# Substitutions in a minibinder against a fimbrillin family protein

The target is a fimbrillin family protein from Bacteroides.

Target sequence: MILKLKYILKAAFLSQLLFSCTERSLEPRPEPEPVPIRLFTGIRTRATVDVFGDTPVCVAYGVRTGQYDGSWDGIATDNEIRLMPERYYPSDGSALYLRGYYPPAPLTADGRLTYRLTGEEDLMLTGEQNGSLSAPFGESDSQSLLYRHLLTQLIFTLTVEAEDTGALRVRSLHLNGLTDEVTLSLAEESLLPGERTVSVPVYEAGEEAEGLPFDGNKLTLPGYVLVQPSAMLTIDLVLSVDDDRTHDREYRALPVRFEGGEGEGGTAYTVRGELPDPVIPDPVEIVAVATVGRWQEGDSGSGELVDNRSAETEQ

Starting minibinder sequence: DSMFRVFDKNGRELTPEEWQNPAIARRPGLRIIGDPLPGMTEEEAREAYKRFLILLAKIRQAA

Every structure and binding outcome here is a computed prediction, not a measurement.

1. If binder Leu53 to Tyr is adopted, is it worth keeping? Prediction: No, binding declines sharply. Leu53, in the binder's third helix, rests against target Asp54, Pro56 and Ile75. With tyrosine there, the binder cannot be placed reliably on the target, which suggests that the site has too little room for an aromatic ring.

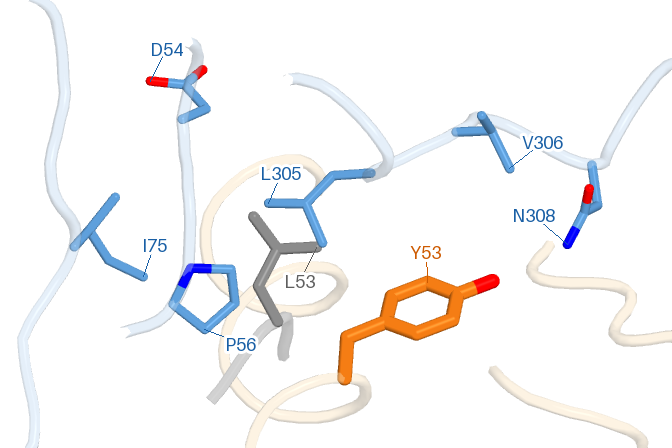
Binder Leu53 to Tyr, with the old side chain in gray, the new one in orange and target residues, including Asp54, Pro56 and Ile75, in blue. In every panel, a dashed line is a polar contact in that particular model; the text follows the consensus of the predictions, so the two can differ.

2. Is the Glu42 to Lys variant a poorer binder than the working design, which is still the starting sequence? Prediction: Yes, a much poorer one. Binder Glu42 lies in the third helix and makes no lasting contact with the target, yet reversing its charge leaves the modelled binding position uncertain. The contacts do not explain this loss.

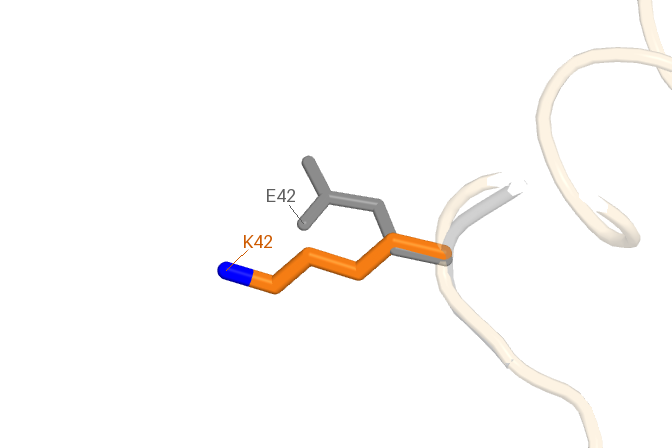
Close-up of binder Glu42 to Lys, with no target residue near enough to show.

3. What verdict would you give binder Arg51 to Tyr? Prediction: Unfavourable; binding goes down. Arg51, also in the third helix, only grazes target Met84. The tyrosine variant yields no dependable model of the complex, so there are no new contacts from which to read a cause.

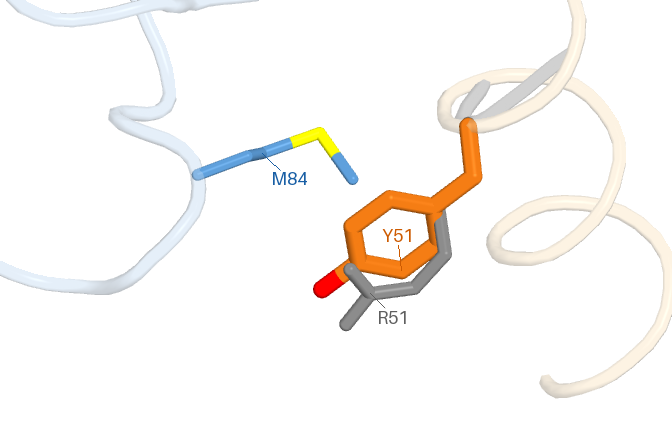
Binder Arg51 to Tyr beside target Met84.

4. Would binder Leu53 to Phe be worth keeping? Prediction: No, binding falls steeply. Leucine's fit against target Asp54, Pro56 and Ile75 again gives way to an uncertain placement. Phenylalanine lacks tyrosine's hydroxyl, so the bulky, rigid ring they share is the likelier problem.

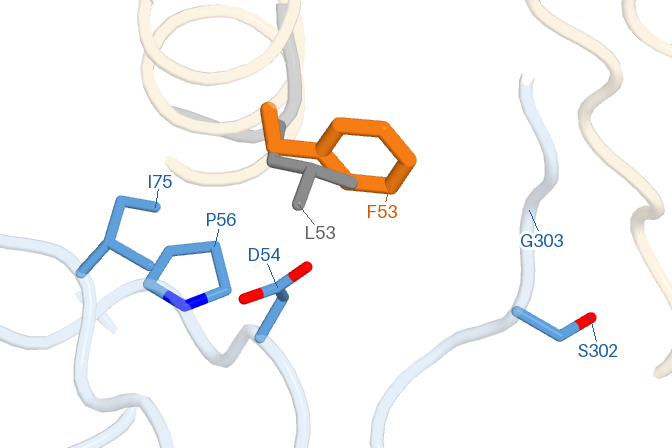
Binder Leu53 to Phe, with target Asp54, Pro56, Ile75, Ser302 and Gly303.

5. Does Lys50 to Leu make a poorer binder than the working design? Prediction: No, a far better one. In the third helix, binder Lys50 lies against the hydrophobic target residues Ile75 and Met84, with its positive charge close to that of target Arg82. Leucine keeps both hydrophobic contacts and also nestles against target Asp54 and Arg82. The gain plausibly comes from removing charge repulsion while giving a greasy patch a nonpolar partner. Leu50 enters the working design.

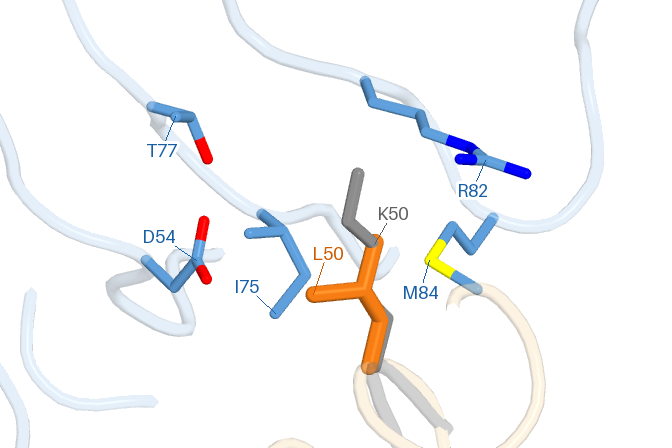
Binder Lys50 to Leu among target Asp54, Ile75, Thr77, Arg82 and Met84.

6. How would you judge binder Leu37 to Met? Prediction: Neutral; binding is flat. This loop residue hydrogen-bonds to target Arg309 through its backbone, and methionine does the same. A backbone bond can survive a change of side chain, which probably accounts for the result. The working design keeps Leu37.

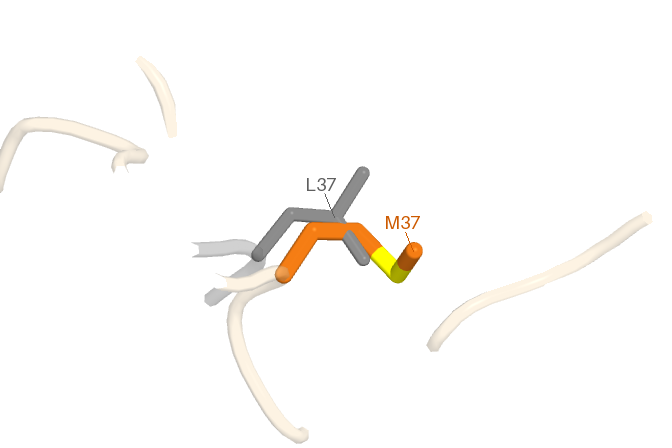
Binder Leu37 to Met, with no target residue within drawing range.

7. Is binder Leu37 to Asp worth adopting? Prediction: Not especially; binding barely changes. A negative side chain might be expected to pair with target Arg309, but the model shows only the same backbone hydrogen bond. With leucine, methionine and aspartate faring alike, the side chain seems to matter little here.

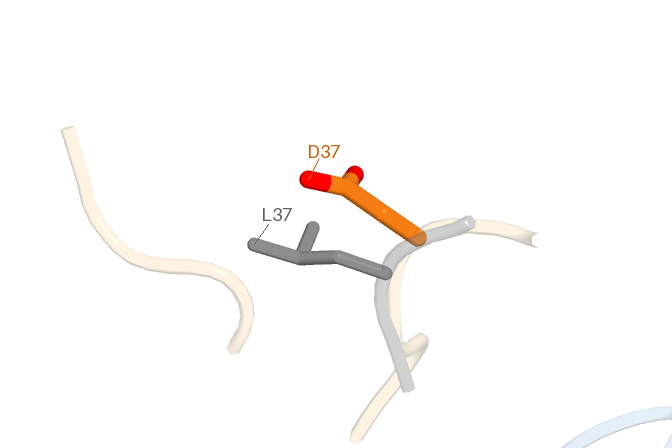
Binder Leu37 to Asp, with no target residue close enough to appear.

8. Is the Tyr49 to Asn variant a poorer binder than the working design? Prediction: Yes, poorer by a wide margin. From the third helix, binder Tyr49 lies against target Gly303 and Leu305 and hydrogen-bonds to the Gly303 backbone. Asparagine instead touches target Val306 and bonds to target Asn308, and the binder shifts. In its second strand, Ile32 loses its backbone bonds to target Ser302 and Glu304, and Ile33 leaves target Val306. Binder Phe4 and Arg26 pick up contacts with target Val306 and Arg116 respectively, but binder Arg5 comes near the like charge of target Arg309. The tyrosine appears to anchor the binder where its strand can pair with the target.

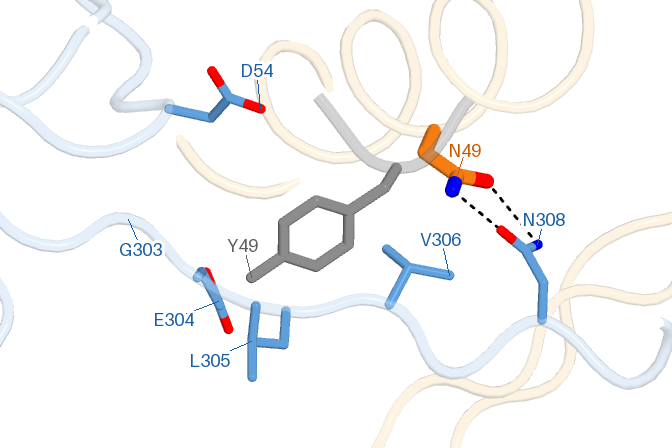
Binder Tyr49 to Asn, with target residues including Gly303, Leu305, Val306 and Asn308.

9. What is your verdict on binder Arg51 to His? Prediction: Neutral; binding stays about level. In the working design Arg51 sits against target Met84, and histidine preserves that contact. Elsewhere, binder Glu47 loses its salt bridge to target Arg82 and binder Gln61 loses touch with target Ala105, at no evident net cost. Histidine is not carried forward.

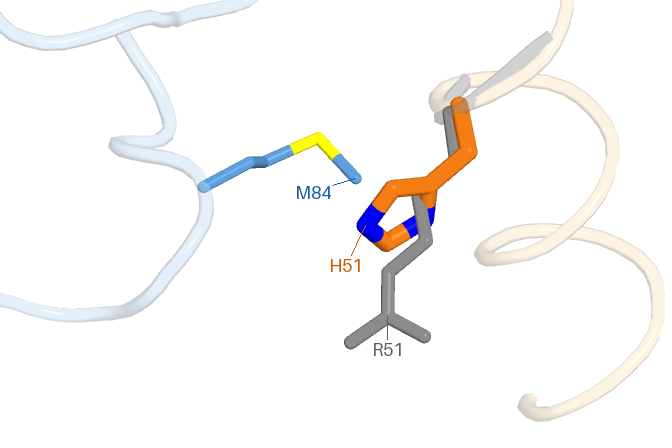
Binder Arg51 to His next to target Met84.

10. If binder Glu47 to Asp is adopted, is it worth keeping? Prediction: Not particularly; binding hardly moves. Aspartate is one carbon shorter, but it retains the negative charge and the salt bridge from the third helix to target Arg82. Either acid seems to serve, and Glu47 stays.

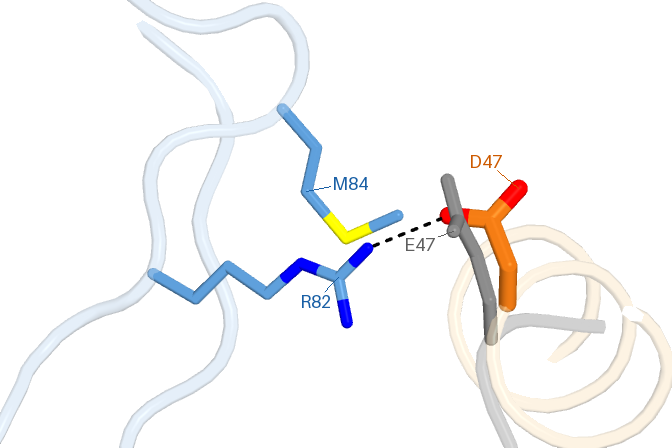
Binder Glu47 to Asp, with target Arg82 and Met84.

11. Does Arg51 to Tyr, now made alongside Leu50, give a poorer binder than the working design? Prediction: No, a better one. Tyrosine keeps arginine's contact with target Met84 and also reaches target Ala12, so its broad ring may cover more nonpolar surface. Binder Pro36 gains a contact with target Asp307, while binder Leu50 loses the one with target Asp54. The same substitution is unfavourable in variant 3, where binder position 50 is lysine, so its predicted benefit depends on its neighbour. Perhaps Leu50 seats the helix well enough for the ring to be useful. Tyr51 joins the working design.

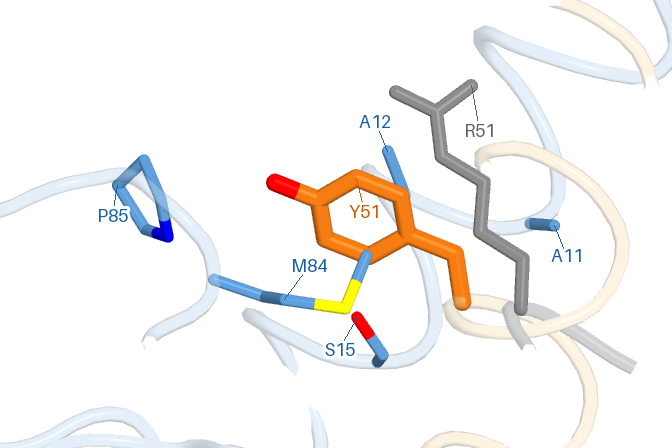
Binder Arg51 to Tyr, with target Ala11, Ala12, Ser15, Met84 and Pro85.

12. How would you rate binder Tyr51 to Trp? Prediction: Neutral; binding is essentially unchanged. Tryptophan stays on target Met84 and trades target Ala12 for Pro85, while binder Asp35 comes to touch target Asn308. This suggests that a large aromatic face, broader than histidine's, matters more than the particular contact with Ala12. Tyr51 is retained.

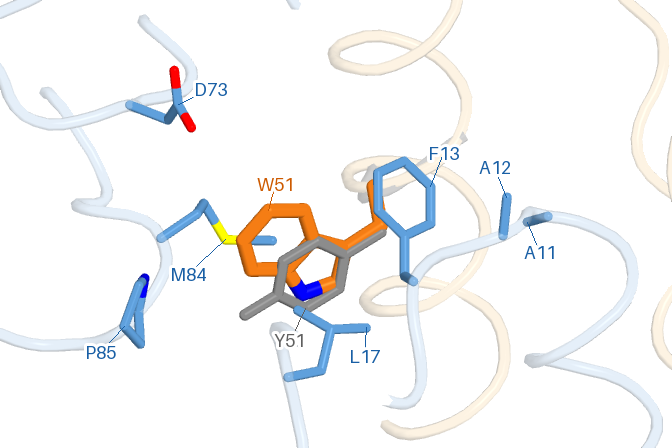
Binder Tyr51 to Trp, with target residues including Ala12, Met84 and Pro85.

13. Would binder Gly39 to Leu be worth adopting? Prediction: No, binding drops greatly. Gly39, in a loop, only brushes target Arg309. Leucine makes no consistent target contact, and the binder docks differently. So slight a lost contact hardly explains the result. Glycine allows backbone angles that leucine disfavours, so the loop's shape may depend on it.

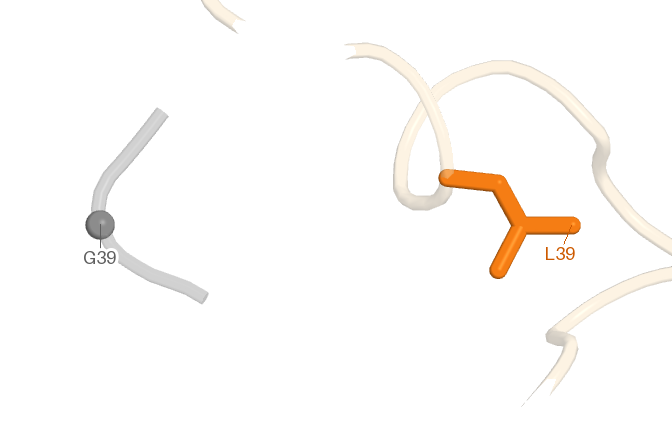
Binder Gly39 to Leu, with no target residue near enough to be drawn.

14. Is the Ile33 to Tyr variant a poorer binder than the working design? Prediction: No, a roughly equivalent one. Binder Ile33, in the second strand, now only skims target Glu304 and Val306, whereas tyrosine presses against Val306. The binder shifts, however: its Pro28 leaves target Glu120, and its Leu37 loses the backbone bond to target Arg309. The gain and losses may cancel, and Ile33 stays.

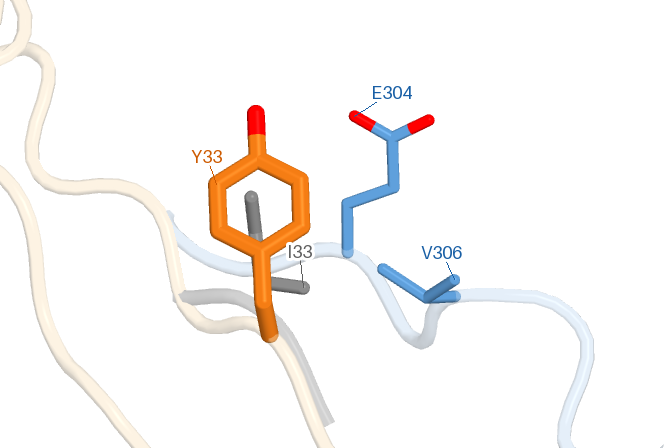
Binder Ile33 to Tyr beside target Glu304 and Val306.

The best design overall carries Lys50 to Leu and Arg51 to Tyr. It is predicted to bind far better than the starting design, and its interface is modelled with confidence.

Final sequence: DSMFRVFDKNGRELTPEEWQNPAIARRPGLRIIGDPLPGMTEEEAREAYLYFLILLAKIRQAA

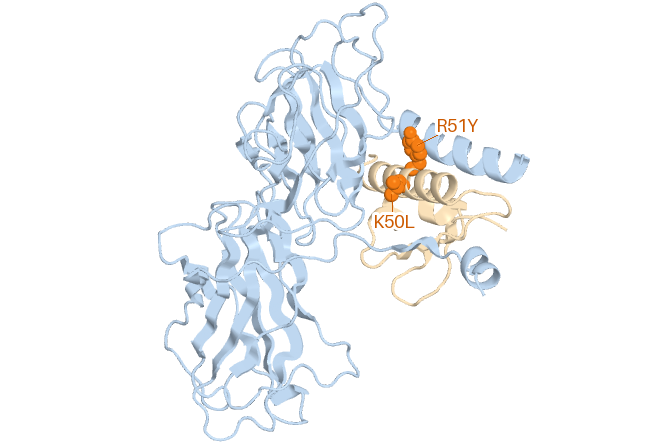
The whole final complex, with the target in pale blue, the binder in pale orange and the substituted binder side chains, Leu50 and Tyr51, as orange spheres.

For this target, the predictions favour a binder that combines backbone pairing with a largely hydrophobic helix face. Binder Ile32 and Gly34 pair with the backbone of target Ser302, Glu304 and Val306, and the backbones of binder Leu37 and Met40 bond to target Arg309. Along the binder's helix, the preferred side chains are tyrosine at 49 against target Gly303 and Leu305, nonpolar leucine at 50 against target Ile75 and Met84, and leucine at 53 against target Asp54 and Ile75. Once Leu50 is present, a large aromatic suits position 51, beside target Met84.

Binder Ile54, Ala57 and Gln61 extend that face, and binder Glu43, Arg46 and Lys58 form salt bridges with target Arg82, Asp54 and Asp73 respectively, though no variant tests these positions. Binder positions 33, 37 and 47 tolerate the substitutions tried. The predictions argue against lysine at binder position 50, an aromatic ring at 53 and asparagine at 49. They also disfavour Gly39 to Leu and Glu42 to Lys, so a binder residue with little target contact is not necessarily free to change.